Client: The target is a DUF2218 domain-containing protein from an unclassified Marinobacter: MKKESPPVKTLQTIVAIEQPSLLLNRLCKHFRHKVPAEWDEHQGRVEFKPGLCLLTAEGNRLHILLEAETDSALESLKMILDIHIQRMARKEELELTWESAPT

The starting nanobody is: EVQLAESGGGLVEPGGSLRLSCAASGRDVELYRMGWGRQAPGKQRELVATIIYSGFTEYVDSVKGRFTISRDNAKNTVYLQMNSLKPEDTAVYYCNAAILFSASEGDDSWGQGTQVTVSS

Co-folded model of the target and the binder:
């Protein structure tokens, strides 16, 4: 098969938080117990069954990019992140807005 | 890690309706994709409808427009409303749960099954 893979679908969000590297570490450390994950204080990569999650911590922001082959898989990834960010950020007012990202 | 209990199967005439229920129990049920599969005699079991905690659903083409999956998150119960039933829908129907981020493929949980028979 050529290098050209099927189009991936994407969603992204930005979490406004004072210590984005701390949240990055908490998320990736938790997921590492269950799925392949690699990260440092600025970037993270988590390979979920439905697809890929990429995290970037910069300033007071944690950027999260989700990639999957189907809308169903993207919704699953979104659900995973929504639940875990609520649990680990411990900010009840933290509401995530997801939007499509350029490929 | 999730226990599943199905109910609602039975005998119905073509064109009729049935509603299947599946109660799920266990920890972190909200992290599971829930669904219904079916297995007709001599065929492989296949998922026909799925739903996640947010309410996002998917259906196979053969049941679109006739079957509706829903979930009551407060009761951890998933329903399959089956309308306009055809003899081809005759099968054992199984509740299914799969954790969304599992690293292991094929680790789905399946219920014991409930028979649906569409016949005159």

Consultant: Every structure and every change in binding discussed here is a prediction, not a measurement.

Client: Numbering straight along each chain, the first design is F56N+S104H. The binder's F56, in CDR2, rests against target S72 and E75, while S104, in CDR3, grazes target K49. Does this pair favour or disfavour binding?

Consultant: It is predicted to disfavour binding strongly, so the starting nanobody remains the current lead. No reliable bound arrangement emerges. Losing an aromatic ring from the target's helical surface could be responsible, but the two mutations cannot be judged separately.

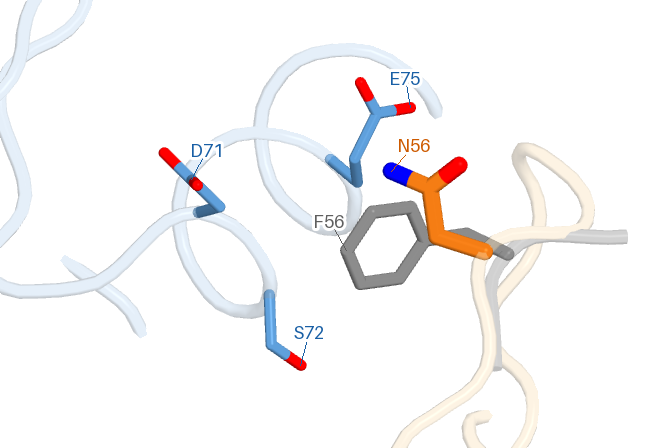
F56N laid onto the earlier design's pose near target D71, S72 and E75, with the old side chain gray, the new one orange and target residues blue. These views use one predicted model apiece and draw its polar contacts as dashes; the text follows the consensus of the predictions, so the two can differ.

Client: The binder's L100, in CDR3, sits against target S76, M79 and I80. Is L100I a gain, a loss or neutral?

Consultant: A predicted loss, so leucine stays. Isoleucine reaches the same residues, but binder E58 stops packing against target S72. Branching closer to the backbone may fit this helix less comfortably and shift the neighbouring contacts.

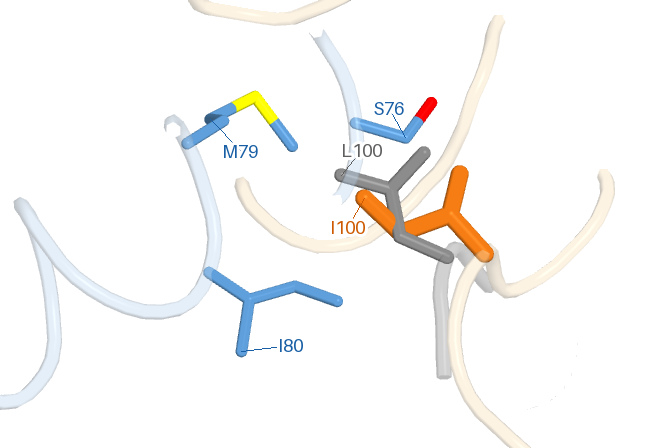
L100I beside target S76, M79 and I80.

Client: Next to it, F101 contacts target K34, F48, I80 and H84. Is binding preserved, improved or reduced with F101Y?

Consultant: Improved, in the prediction, and this design becomes the current lead. Tyrosine keeps target K34, F48 and I80, though the packing against H84 drops out. It adds a hydroxyl while retaining a ring suited to this largely nonpolar site, but the contacts do not explain the gain.

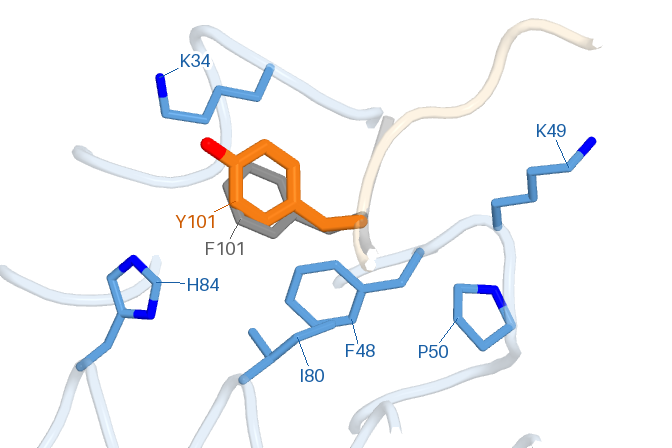
F101Y among target K34, F48, K49, P50, I80 and H84.

Client: S102 and A103 in CDR3 each only brush target K49. Does S102Y+A103V help or hinder binding?

Consultant: It is expected to help, and both mutations join the current lead. Y102 hydrogen-bonds to the backbone of target K34 and leans on V35, while V103 meets target P50. Binder Y101 also gains a hydrogen bond to target H84. The larger side chains probably cover surface the small ones leave unused, although neither mutation can take the credit alone.

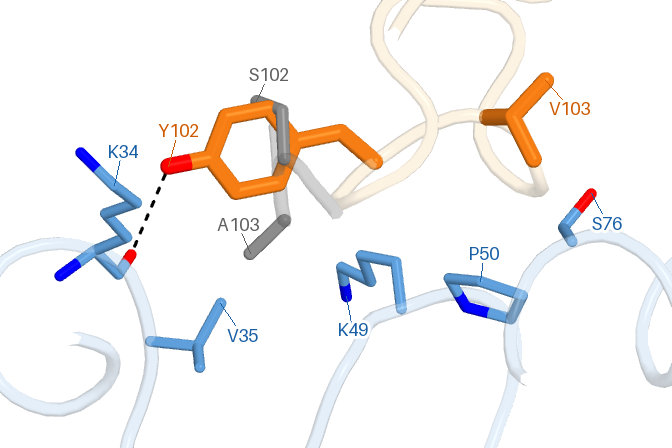
S102Y+A103V with target K34, V35, K49, P50 and S76.

Client: In CDR1, D28 forms a salt bridge with target R87. How would you label D28Y: gain, loss or neutral?

Consultant: A large computed loss, and the current lead keeps D28. Tyrosine makes only glancing contact with target R87. A neutral ring apparently cannot stand in for a carboxylate paired with the positively charged arginine.

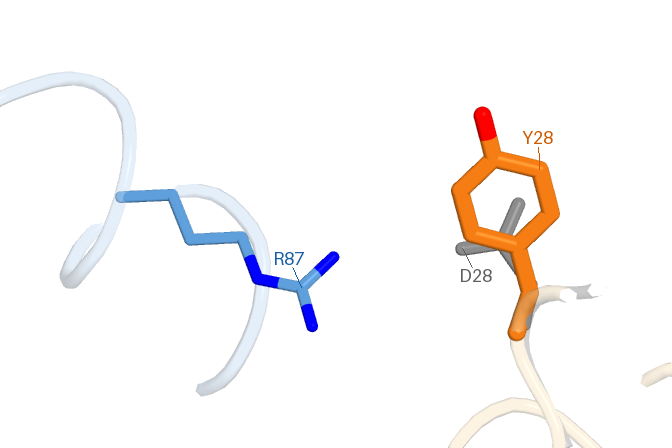
D28Y next to target R87.

Client: Y53 in CDR2 lies against target M79. Does Y53H preserve, improve or reduce binding?

Consultant: Predicted binding is roughly preserved, and the mutation is not carried forward. Histidine also lies against target M79, which suggests that either flat ring gives the methionine an adequate surface.

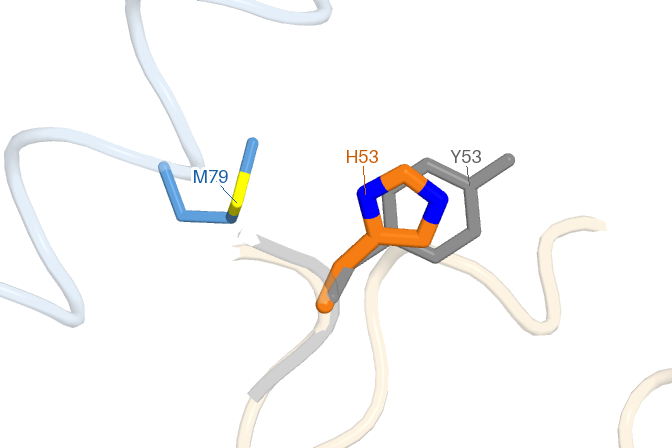
Y53H next to target M79.

Client: In the current lead, Y101 contacts target F31, K34, F48, I80 and H84, hydrogen-bonds to H84, and pairs backbone to backbone with K49. Binder S104 skims target K49 and P50. Is Y101F+S104D favourable or unfavourable?

Consultant: Strongly unfavourable, as modelled, so neither mutation is kept. F101 still touches target K34, F48, I80 and H84, but loses F31 and the hydrogen bonds. D104 hardly reaches target K49, and binder I52 picks up a contact with target M79. The missing hydroxyl is a plausible cause, though this design alone cannot clear the aspartate.

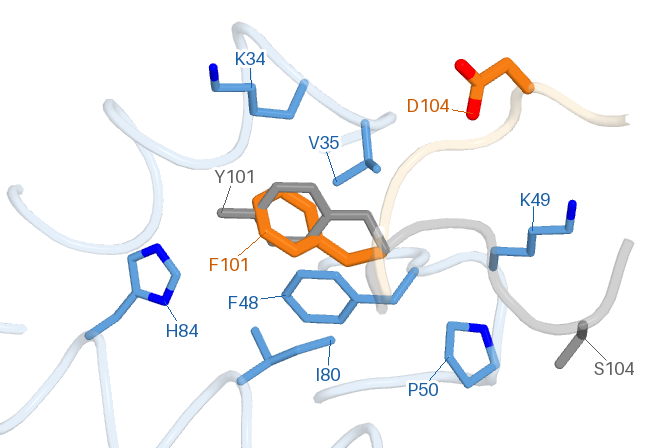
Y101F+S104D with target K34, V35, F48, K49, P50, I80 and H84.

Client: D108, further along CDR3, has no consistent contact with the target. Is D108G a gain, a loss or neutral?

Consultant: A predicted gain, and it enters the current lead. Glycine has no consistent contact either, so the interface offers no direct explanation. Removing a charge or freeing the backbone might help the loop settle, but that is conjecture.

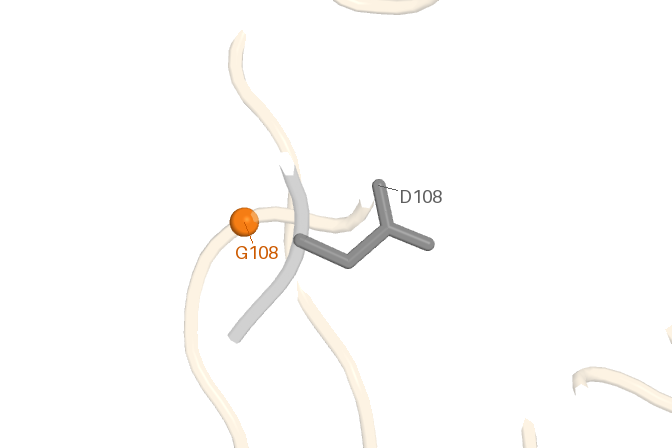
D108G, with no target residue close enough to be drawn.

Client: E30 in CDR1 rests on target I83 and forms a salt bridge with R87. After E30D, is binding preserved, improved or reduced?

Consultant: Essentially preserved, according to the prediction, and the current lead retains E30. Aspartate keeps both the packing and the salt bridge. The site seems to tolerate a shorter side chain that still carries a negative charge.

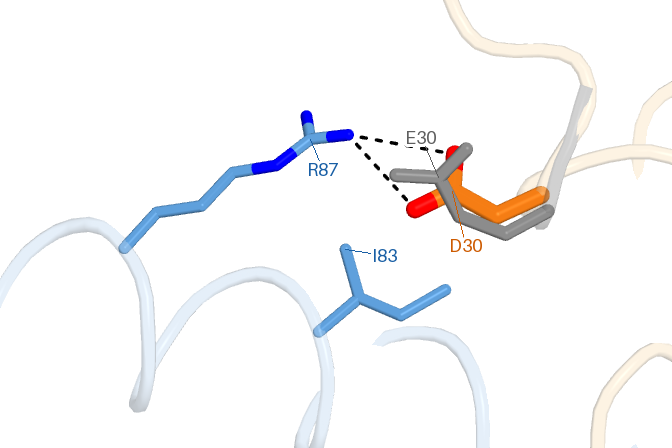
E30D beside target I83 and R87.

Client: S54 in CDR2 lightly touches target E75 and M79. Does S54A favour or disfavour binding?

Consultant: It is computed to disfavour binding, so serine stays. Alanine retains only a faint contact with target M79. Elsewhere, target K49 gains packing from binder Y102, a hydrogen bond to its backbone from S104 and a salt bridge from E105, so the contacts do not readily explain the decline. Perhaps the serine hydroxyl suits the polar surroundings of target E75.

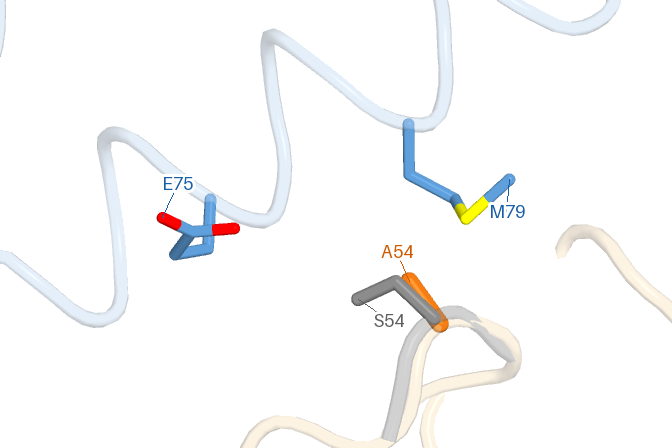
S54A near target E75 and M79.

Client: Back at binder E30, with its packing on target I83 and salt bridge to R87, does E30S count as a gain, a loss or neutral?

Consultant: A large predicted loss, leaving the current lead unchanged. The design cannot be placed on the target with confidence, so its contacts are unknown. Serine is short and uncharged, and presumably cannot hold the arginine as glutamate and aspartate do.

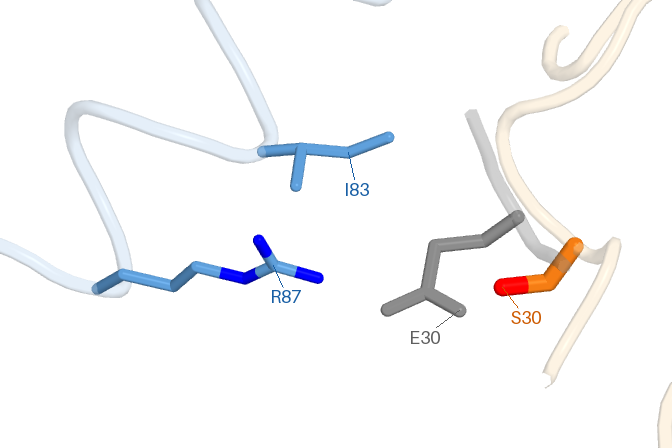
E30S laid onto the earlier design's pose, with target I83 and R87.

Client: Binder L100 meets target S76, M79 and I80, and in the current lead E105 of CDR3 lies against target K49. Is binding preserved, improved or reduced by L100I+E105Q?

Consultant: Greatly reduced, in the prediction, and the pair is dropped. I100 keeps target M79 and I80 but loses S76, Q105 has no lasting contact, and binder E58 again stops packing against target S72. L100I is already unfavourable alone, and removing a negative charge near the lysine may add to the cost.

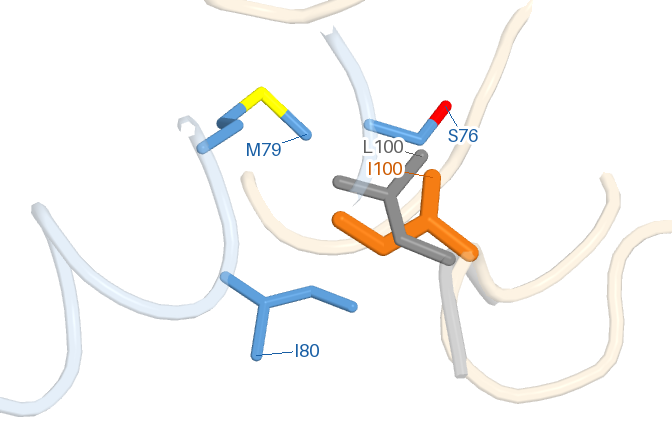
L100I with target S76, M79 and I80.

Client: Binder Y101 sits among target F31, K34, F48, I80 and H84, with hydrogen bonds to H84 and the backbone of K49. Does Y101G favour or disfavour binding?

Consultant: It is predicted to disfavour binding heavily, so Y101 stays. There is no trustworthy bound arrangement to inspect. Glycine would probably leave that pocket empty and could also make the loop too mobile.

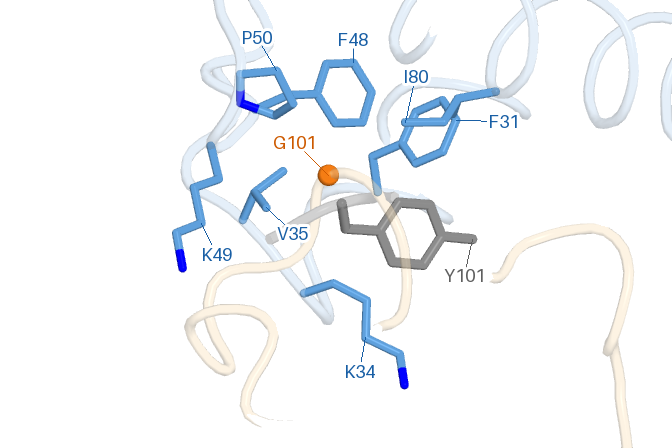
Y101G with target F31, K34, V35, F48, K49, P50 and I80.

Client: Binder E30 lies on target I83 and pairs its charge with R87. Is E30Y a gain, a loss or neutral?

Consultant: A modelled loss, so the current lead keeps glutamate. Tyrosine still lies on target I83, but a hydrogen bond to R87 replaces the salt bridge. A neutral partner is probably a poorer match for the arginine. Retaining these two contacts may be why tyrosine costs less than serine does here.

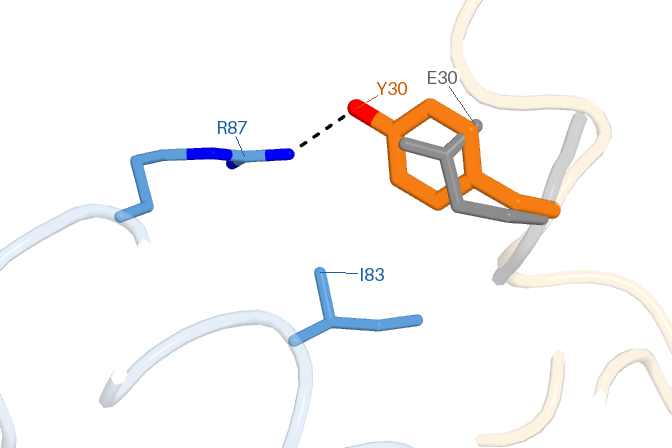
E30Y beside target I83 and R87.

Client: In the current lead, S104 rests against target K49. Is binding preserved, improved or reduced with S104D on its own?

Consultant: More or less preserved, as computed, and serine is retained. Aspartate also rests against target K49, without forming a salt bridge. This points to Y101F as the likely problem in Y101F+S104D, although that design lacks D108G.

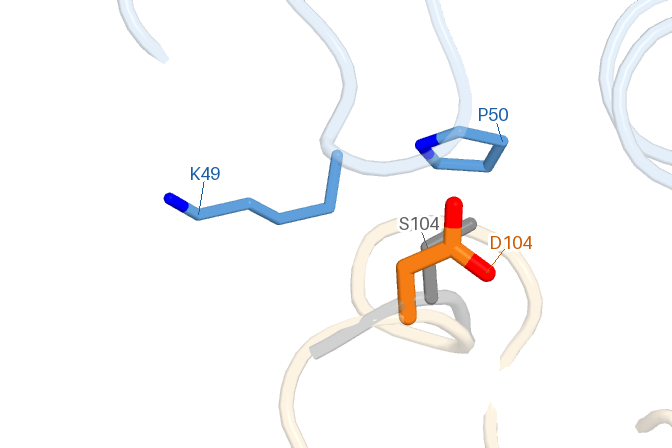
S104D near target K49 and P50.

Client: Binder Y101 occupies the pocket of target F31, K34, F48, I80 and H84, and binder S104 touches target K49. Does Y101M+S104F help or hinder binding?

Consultant: It is expected to hinder binding severely, and neither mutation is adopted. M101 keeps target F31, K34, F48 and I80 and the backbone hydrogen bond with K49, but neither touches nor hydrogen-bonds to H84. F104 settles against target P50, while binder V103 loses its contact there. Methionine has no hydroxyl to offer the histidine, and the new ring may crowd out the valine; either could contribute.

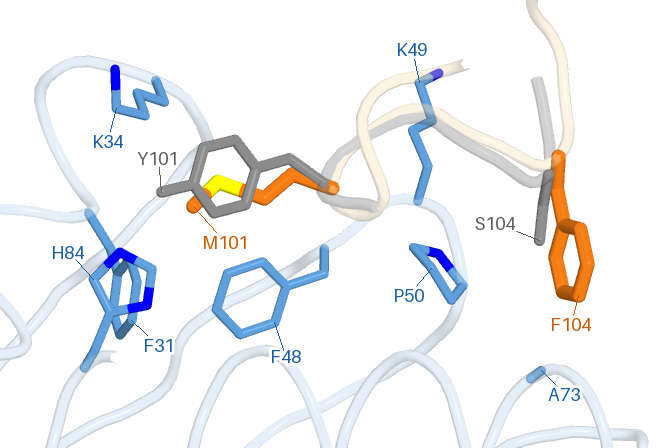
Y101M+S104F with target F31, K34, F48, K49, P50, A73 and H84.

Client: Binder S54 grazes target E75 and M79, while binder Y102 leans on target K34 and V35 and hydrogen-bonds to the K34 backbone. Would you call S54F+Y102Q a gain, a loss or neutral?

Consultant: A large loss in predicted binding, so S54 and Y102 both remain. The bound arrangement is too uncertain to read contacts from. Phenylalanine may be too bulky beside the target helix, and glutamine lacks the broad ring that covers target K34 and V35, but their effects cannot be separated.

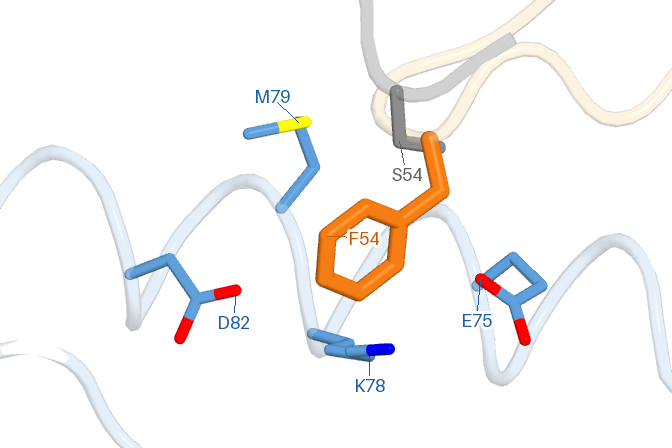
S54F laid onto the earlier design's pose, with target E75, K78, M79 and D82.

Client: With binder Y101 in its pocket, hydrogen-bonded to target H84, and binder S104 against target K49, is binding preserved, improved or reduced following Y101V+S104Y?

Consultant: Sharply reduced, as modelled, and the current lead stands. This design finds no dependable placement on the target. Valine is probably too short to fill the pocket, and its side chain cannot hydrogen-bond to the histidine. A bulky tyrosine at binder position 104 may also play a part.

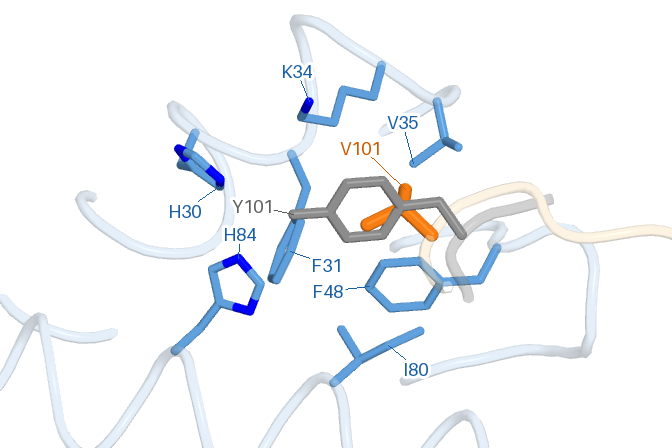
Y101V with target H30, F31, K34, V35, F48, I80 and H84.

Client: Binder Y101 has those same pocket contacts, and binder E105 lies against target K49. Is Y101I+E105L favourable or unfavourable for binding?

Consultant: Highly unfavourable, in the prediction, and the pair is not carried forward. Like methionine, I101 holds target F31, K34, F48 and I80 and the backbone hydrogen bond with K49, yet loses both interactions with H84. Binder L105 makes no persistent contact, and binder V103 comes away from target P50. Nonpolar bulk alone may be insufficient in the pocket, though losing the glutamate beside the lysine could matter too.

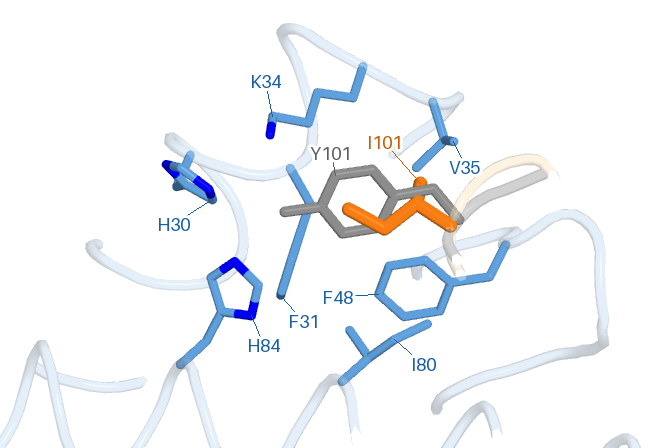
Y101I with target H30, F31, K34, V35, F48, I80 and H84.

Client: Which design comes out best overall?

Consultant: The one carrying F101Y+S102Y+A103V+D108G, all in CDR3. It is predicted to bind far better than the starting nanobody, and its interface is modelled with confidence. Its sequence is: EVQLAESGGGLVEPGGSLRLSCAASGRDVELYRMGWGRQAPGKQRELVATIIYSGFTEYVDSVKGRFTISRDNAKNTVYLQMNSLKPEDTAVYYCNAAILYYVSEGDGSWGQGTQVTVSS

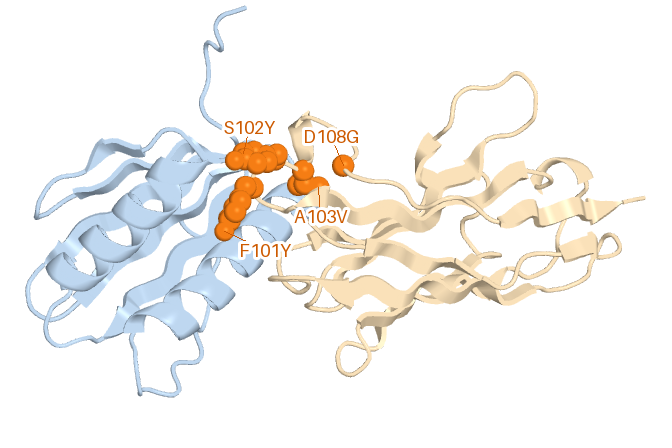
The whole final complex, with the target pale blue, the binder pale orange and the side chains that differ from the start as orange spheres.

Client: What does this target want from a binder?

Consultant: The predictions favour tyrosine at binder position 101, where it fills the pocket of target F31, K34, F48 and I80 and hydrogen-bonds to H84. Beside it, they prefer leucine to isoleucine at 100, against target S76, M79 and I80, and they reward Y102 and V103 together, covering target K34, V35 and P50. Glycine at binder position 108 is favoured too, for reasons the contacts do not show.

In CDR1, they favour acidic side chains at 28 and 30 to pair with target R87, with either glutamate or aspartate serving at 30. In CDR2, tyrosine and histidine do about equally well at 53, and serine does better than alanine at 54. Binder F56 and E105 look worth keeping, though each is changed only alongside another mutation.

The predictions argue against neutral replacements opposite target R87, and against small or purely nonpolar side chains at binder position 101. At 104, serine or aspartate is the safer choice: rings there appear only in paired mutations that fare very poorly, so their own effect is unresolved.